The target is the endolytic peptidoglycan transglycosylase RlpA, from Bacteria.

Target sequence: MSHMRIYWLFAALALLSACSLQPSGTDSSISGQASWYGAYHHGKKTANGERFNQNALTAAHRTLAFGSKVKVTNTLNNKSVTVRINDRGPYSKGRIIDLSRAAAKKIDMINSGVVPVRIQVLR

Starting binder, a minibinder of 88 residues: DEREKLEDIRGRLENQREYYLEEYEEAAAAGDGAAAAKYLRKFREQDAVFRYYKRLYRAGRLSKEALKRLFRQYPNNQFFQNMLGILQ

Computed backbone of the complex, before any changes:
Amino acid sequence: MSHMRIYWLFAALALLSACSLQPSGTDSSISGQASWYGAYHHGKKTANGERFNQNALTAAHRTLAFGSKVKVTNTLNNKSVTVRINDRGPYSKGRIIDLSRAAAKKIDMINSGVVPVRIQVLR
Amino acid sequence: DEREKLEDIRGRLENQREYYLEEYEEAAAAGDGAAAAKYLRKFREQDAVFRYYKRLYRAGRLSKEALKRLFRQYPNNQFFQNMLGILQ
């Protein structure tokens, strides 16, 4: 076998890998678990200083800037809701966002209490 | 830490209990007897677990392991099985 045939096979394989036409960079979503919080916390101050309203579409996140808009998708049923970050947490391993009760209702996660989600920061 | 997880679980137990109570009251007021019966059963189970949590706390016996044993008694309740995940 000639060296030219070997190089051609590797080049073809590299071109196939490089021919990934998926657009880079504009849709950065993060996977994890969501939980929700409600009546026990209602009326108490969140980390950004506003009072928690379980009927508003808000959420807690560890590090996202307050005021960030985040699309949360329940991956079990593909339902989504957009929330505003106004609080910090959750702090347990695997959970990445705590939703208001209203947000949790929109993606049908109330009864289970915890669901797998994908989150995407909007602008 | 274990203390933070136990307090987090307490809040989630209370939130779920209050949700089922509100859904029961709303269904009863609407005359939806089937929904009212369903949410009353869910409320009673949640309330029994929350009362047991409080008894453990008052007795000084609240721990991750005590709650894991409690939630394992409800293998068909997805909410309590998910609370096991939080306790990890």

Structures and outcomes alike are computed here: designs are ranked by predicted interface scores, not by measured affinities.

The first step is the replacement E23R, on the binder's helix 1. In the starting design E23 only grazes K105, a lysine on one of the target's helices. The new design scores far below the starting one, which therefore remains the best design so far. The model finds no dependable placement for R23 against the target. A likely reason is charge: an arginine here brings a second positive group towards K105, where the glutamate had offered a negative one.

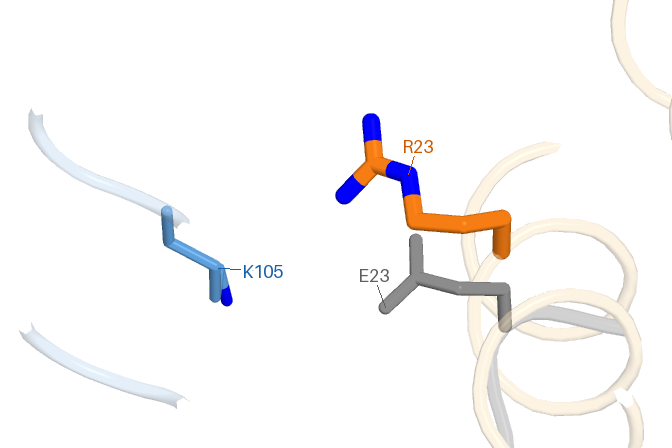
Close-up of E23R, with the old side chain in gray, the new one in orange and the target's K105 in blue. These views use one predicted model apiece and draw its polar contacts as dashes; some don't hold up in repeat predictions, and the text doesn't count them.

The next step, Y19F, also falls on helix 1 and removes a single hydroxyl group. Y19 rests against I110, a nonpolar residue on a target helix. With phenylalanine in its place the design scores below the best design so far, and the starting binder is kept. F19 still lies against I110, so the listed contacts do not account for the drop. The hydroxyl may contribute something that they do not show.

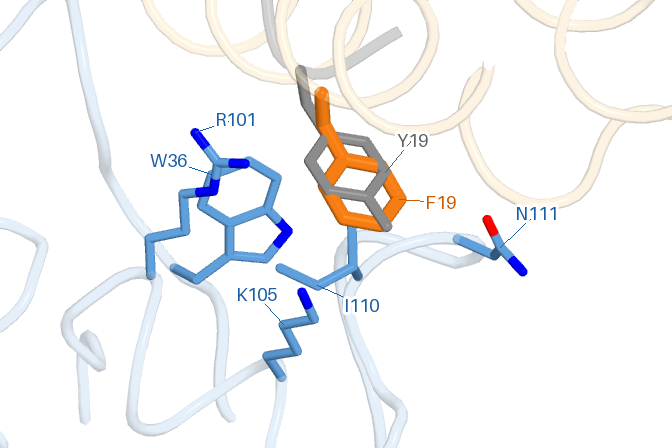
Close-up of Y19F, with the target's W36, R101, K105, I110 and N111.

At position 16, in the middle of helix 1, the replacement is Q16L. The side chain of Q16 hydrogen-bonds to the backbone of the target's I110. The leucine design scores above the starting one and becomes the best design so far. L16 gives up that hydrogen bond and instead packs against the target's W36 and I110. Elsewhere, the binder's Q78 gains a contact with the target's S112, while its I86 loses one with R95. The gain probably reflects a nonpolar side chain meeting largely nonpolar neighbours.

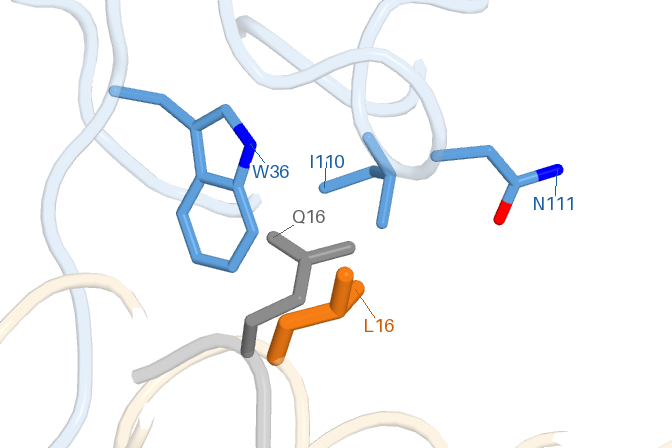
Close-up of Q16L, with the target's W36, I110 and N111.

R12K exchanges one positively charged residue of helix 1 for another. R12 is richly connected: it hydrogen-bonds to the target's S35 and to the backbone of W36, and forms a salt bridge with D98, although it also sits near the like-charged R95. The lysine design scores level with the best design so far, so the replacement is not carried forward. K12 keeps only the proximity to R95, and Q78 loses its contact with S112. The contacts alone would suggest a decline, and they do not explain why none appears.

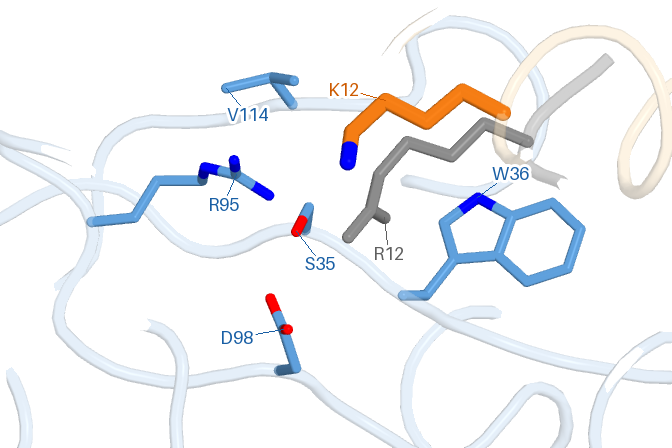
Close-up of R12K, with the target's S35, W36, R95, D98 and V114.

Position 23 is revisited with E23Y. In the best design so far, E23 forms a salt bridge with the target's K105. The tyrosine design scores below it and is set aside. Y23 does engage K105, both packing against it and hydrogen-bonding to it, so contact is not what is missing. The likelier loss is the negative charge that had faced the lysine, which would also fit the result with arginine.

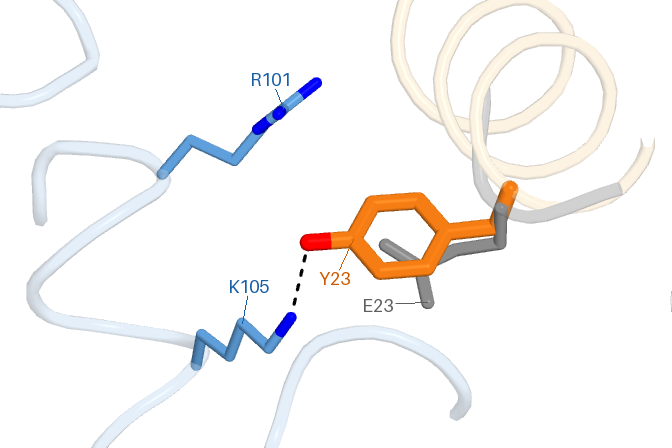
Close-up of E23Y, with the target's R101 and K105.

One residue earlier on the same helix, E22Y replaces a glutamate that forms a salt bridge with R101, on a helix of the target. This design scores far below the best design so far, which stands unchanged. Y22 has little more than a glancing contact with R101, and Q78 no longer reaches S112. Tyrosine carries no negative charge to pair with the arginine, and that is probably much of the cost.

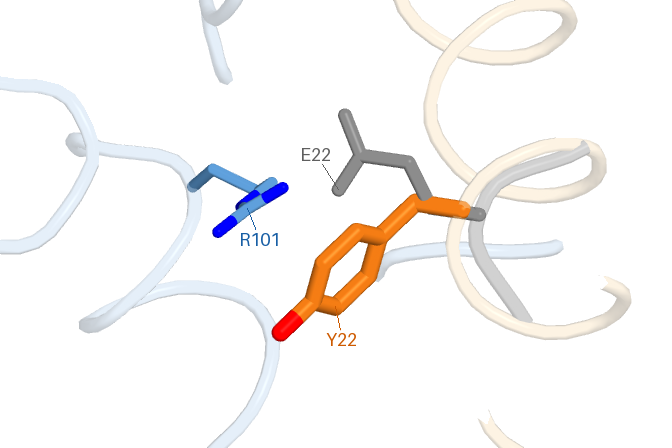
Close-up of E22Y, with the target's R101.

The following step, L16F, keeps position 16 nonpolar but makes it larger and aromatic. L16 packs on the target's W36 and I110. The phenylalanine design scores far below the best design so far, and L16 is retained. No reliable placement emerges for F16 in the model. Since leucine is accepted here and both residues are nonpolar, size is the plausible difference: the bulkier ring may not fit the space available.

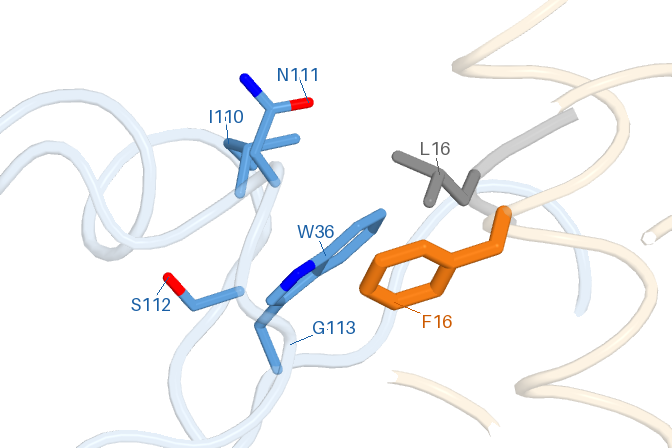
Close-up of L16F, with the target's W36, I110, N111, S112 and G113.

L16D tests the opposite character at the same position, putting a short, negatively charged side chain where leucine packs on the target's W36 and I110. Again the design scores far below the best design so far and is not kept. The model cannot place D16 with confidence either. A charged group is probably a poor match for these mostly nonpolar neighbours, which have nothing of opposite charge to offer it.

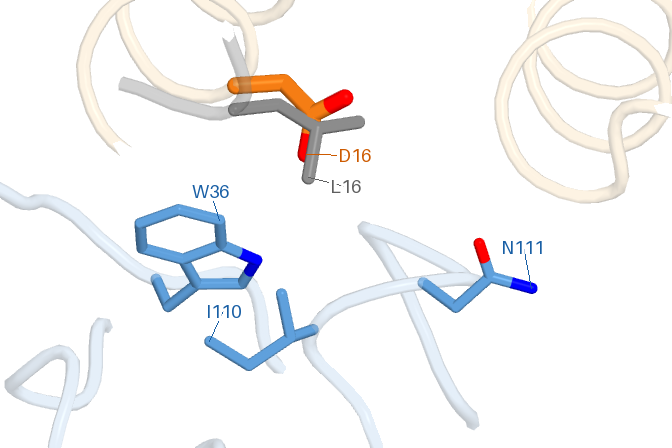
Close-up of L16D, with the target's W36, I110 and N111.

N15I concerns a residue at the heart of helix 1's contact surface. N15 packs against the target's W36, Y37 and G38, and its side chain hydrogen-bonds to the backbone of A39 and Y40. With isoleucine the design scores far below the best design so far and goes no further. I15 packs on W36, G38, A39 and R101, but the binder shifts on the target. In that shift R12 loses its salt bridge with D98, E18 its contact with A39, and Q78 its contact with S112. Isoleucine's side chain cannot hydrogen-bond, which probably leaves the target's backbone there unsatisfied.

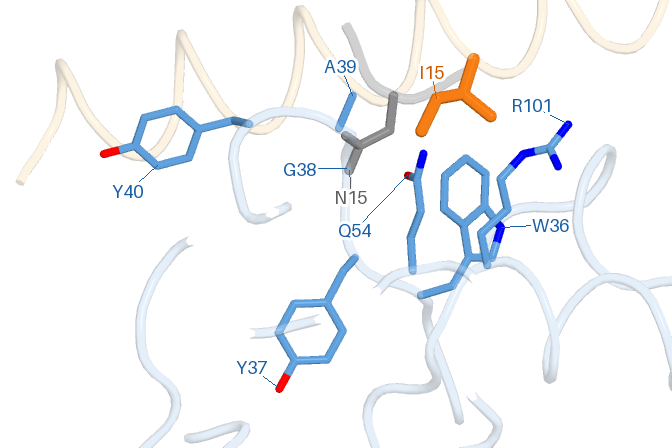
Close-up of N15I, with the target's W36, Y37, G38, A39, Y40, Q54 and R101.

On helix 4, F79N replaces an aromatic residue that packs on the target's S112 and G113. The outcome is a design that scores far below the best design so far, so F79 stays. N79 makes only slight contact with N111, S112 and G113. Over on helix 1, R12 loses both its hydrogen bond to the backbone of W36 and its salt bridge with D98. The smaller, polar asparagine probably offers too little surface to hold this edge of the interface.

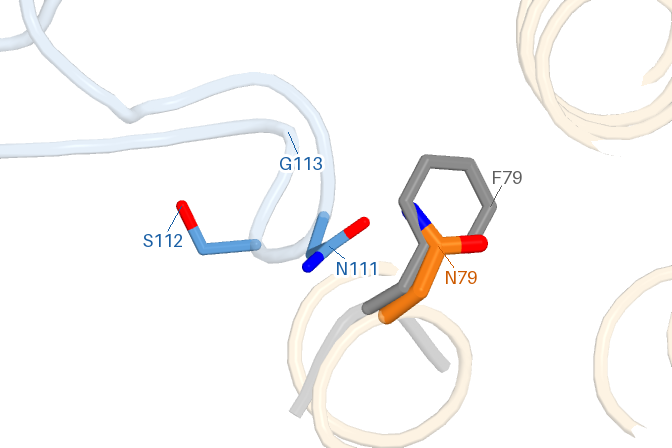
Close-up of F79N, with the target's N111, S112 and G113.

Two neighbours on helix 1 change together in G11M/R12S. G11 lies close to the target's Y40 with hardly any contact, while R12 has its hydrogen bonds to S35 and the backbone of W36, its salt bridge with D98 and its uneasy closeness to R95. The pair scores below the best design so far and is dropped. M11 finds no steady contact, and S12 just brushes V114. D8 gains a hydrogen bond to S92, but N15 exchanges its hydrogen bonds to the backbone of A39 and Y40 for one to that of W36, and L16 moves from W36 to N111. The loss of arginine's charge and reach may contribute, though the two replacements cannot be separated.

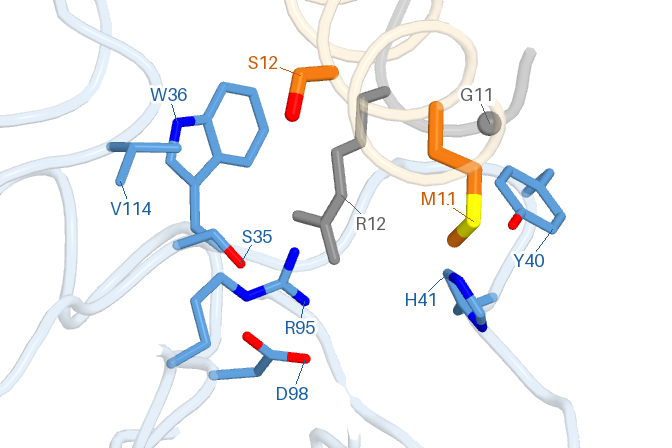
Close-up of G11M/R12S, with the target's S35, W36, Y40, H41, R95, D98 and V114.

Another pair, E14M/I86F, spans two helices. E14, on helix 1, packs against the target's Y40; I86, on helix 4, has only marginal contact with R95 and V114. The double replacement scores below the best design so far, which remains in place. M14 still packs on Y40, and F86 now packs on both R95 and V114, but the side chain of N82 loses its hydrogen bond to the backbone of V114. That loss may outweigh the added packing, and nothing here shows which replacement is responsible.

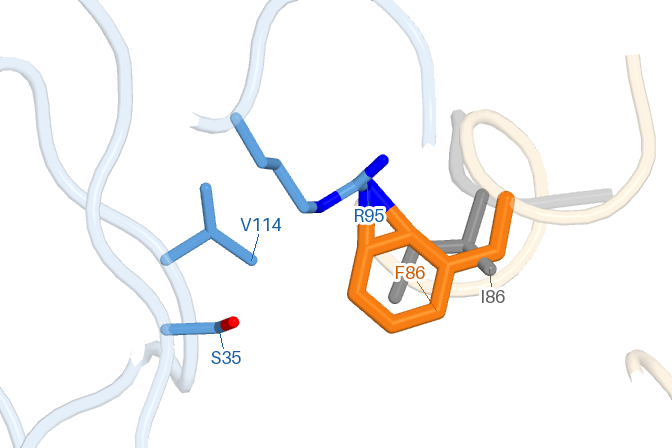
Close-up of I86F from the pair E14M/I86F, with the target's S35, R95 and V114.

E18N shortens a helix 1 side chain and removes its charge. E18 packs against the target's A39. The asparagine design scores below the best design so far and is not adopted. N18 scarcely meets A39, and Q78 again loses S112. The shorter side chain probably covers less of the alanine.

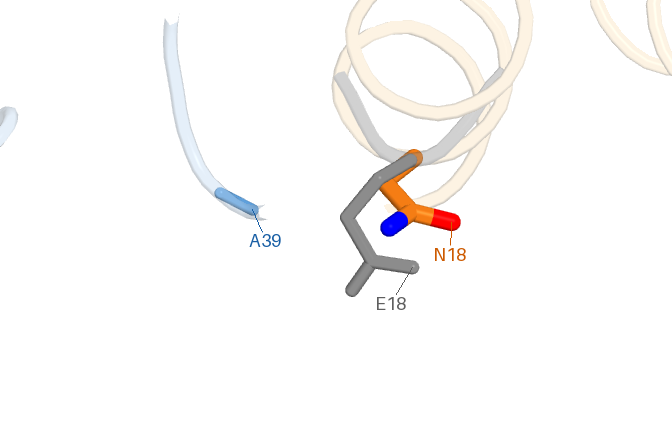
Close-up of E18N, with the target's A39.

Position 14 returns on its own in E14Y, where glutamate packs on the target's Y40. This design scores far above the best design so far and takes its place. Y14 packs on both A39 and Y40. The likely reason is that a broad aromatic ring suits this pair, covering the alanine and lying against the tyrosine, where a charged glutamate has no opposite charge to meet.

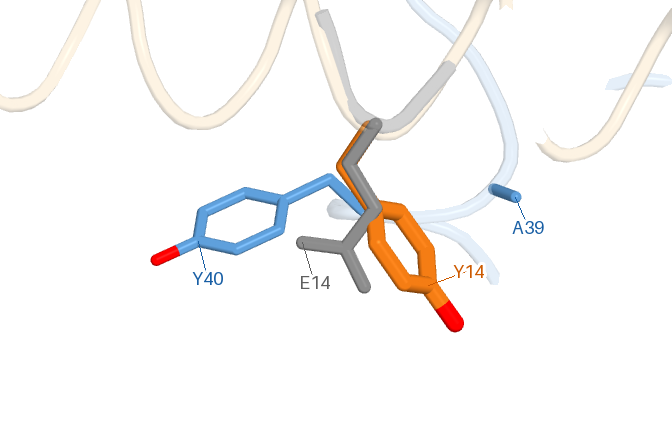
Close-up of E14Y, with the target's A39 and Y40.

Y14F then removes the hydroxyl from that new tyrosine, which packs on the target's A39 and Y40. The result scores level with the best design so far, and Y14 is kept. F14 packs on the same two residues. It seems, then, that the aromatic ring does most of the work here and the hydroxyl adds little.

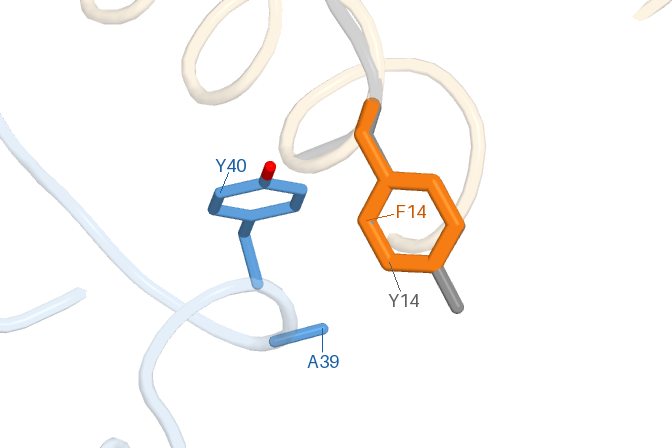
Close-up of Y14F, with the target's A39 and Y40.

In N15D/Q78K, one replacement falls on each of the two contacting helices. N15 packs on the target's W36, Y37 and G38 and hydrogen-bonds to the backbone of A39 and Y40; Q78 packs on S112. Together the replacements score above the best design so far and are carried forward. D15 keeps all of N15's contacts and adds a hydrogen bond to the backbone of G38, while K78 still packs on S112. The extra hydrogen bond may help, but the pair was not split, so the gain belongs to neither replacement alone.

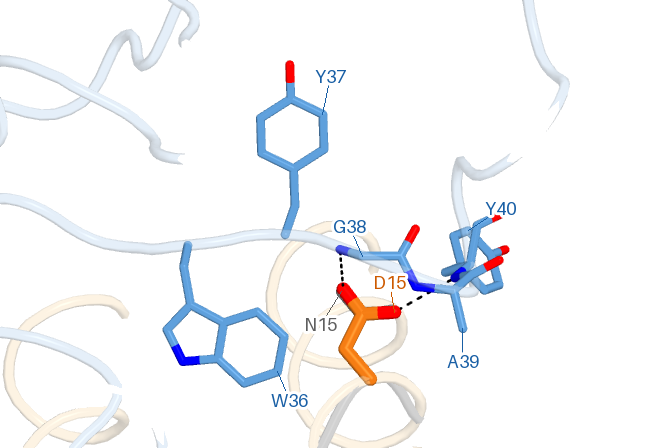
Close-up of N15D from the pair N15D/Q78K, with the target's W36, Y37, G38, A39 and Y40.

This last design is the overall best. It carries Q16L, E14Y and N15D/Q78K, and scores far above the starting binder.

Final binder: DEREKLEDIRGRLYDLREYYLEEYEEAAAAGDGAAAAKYLRKFREQDAVFRYYKRLYRAGRLSKEALKRLFRQYPNNKFFQNMLGILQ

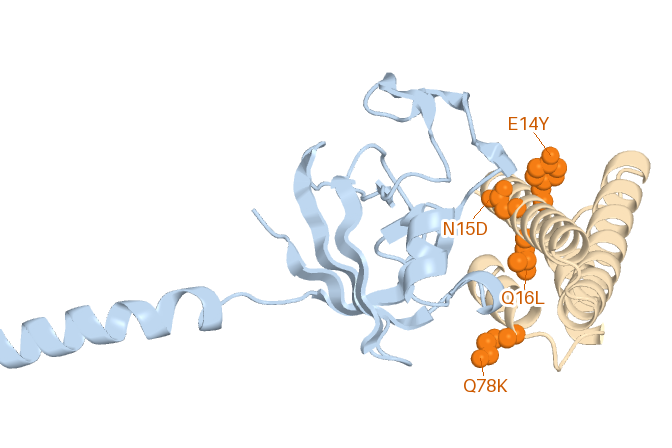
The whole final complex, with the target in pale blue, the binder in pale orange and the side chains that differ from the start as orange spheres.

What this target wants, as far as the predictions show, is a helix that matches its surface residue by residue. Helix 1 carries most of the interface. At position 14 the predictions favor an aromatic ring, tyrosine or phenylalanine, over the target's A39 and Y40. At position 16 they favor leucine against W36 and I110, and disfavor both the larger phenylalanine and the charged aspartate. Position 15 calls for a compact polar side chain that can hydrogen-bond to the backbone around A39 and Y40; asparagine and aspartate both do so, and isoleucine is best avoided.

Negative charge is favored at positions 22 and 23, facing R101 and K105, where tyrosine fares worse at either position and arginine does badly at 23. Glutamate is preferred to asparagine at 18, and tyrosine to phenylalanine at 19, though the latter preference is unexplained. At position 12 arginine and lysine score alike; serine was tried only alongside G11M, so its own effect is uncertain.

On helix 4, F79 appears to need its bulk against S112 and G113, at least when compared with asparagine. The effects of lysine at 78 and phenylalanine at 86 remain open, because each was tried only in a pair. D8, R10, Y20 and N82 also touch the target in the final model, but no replacement tests them.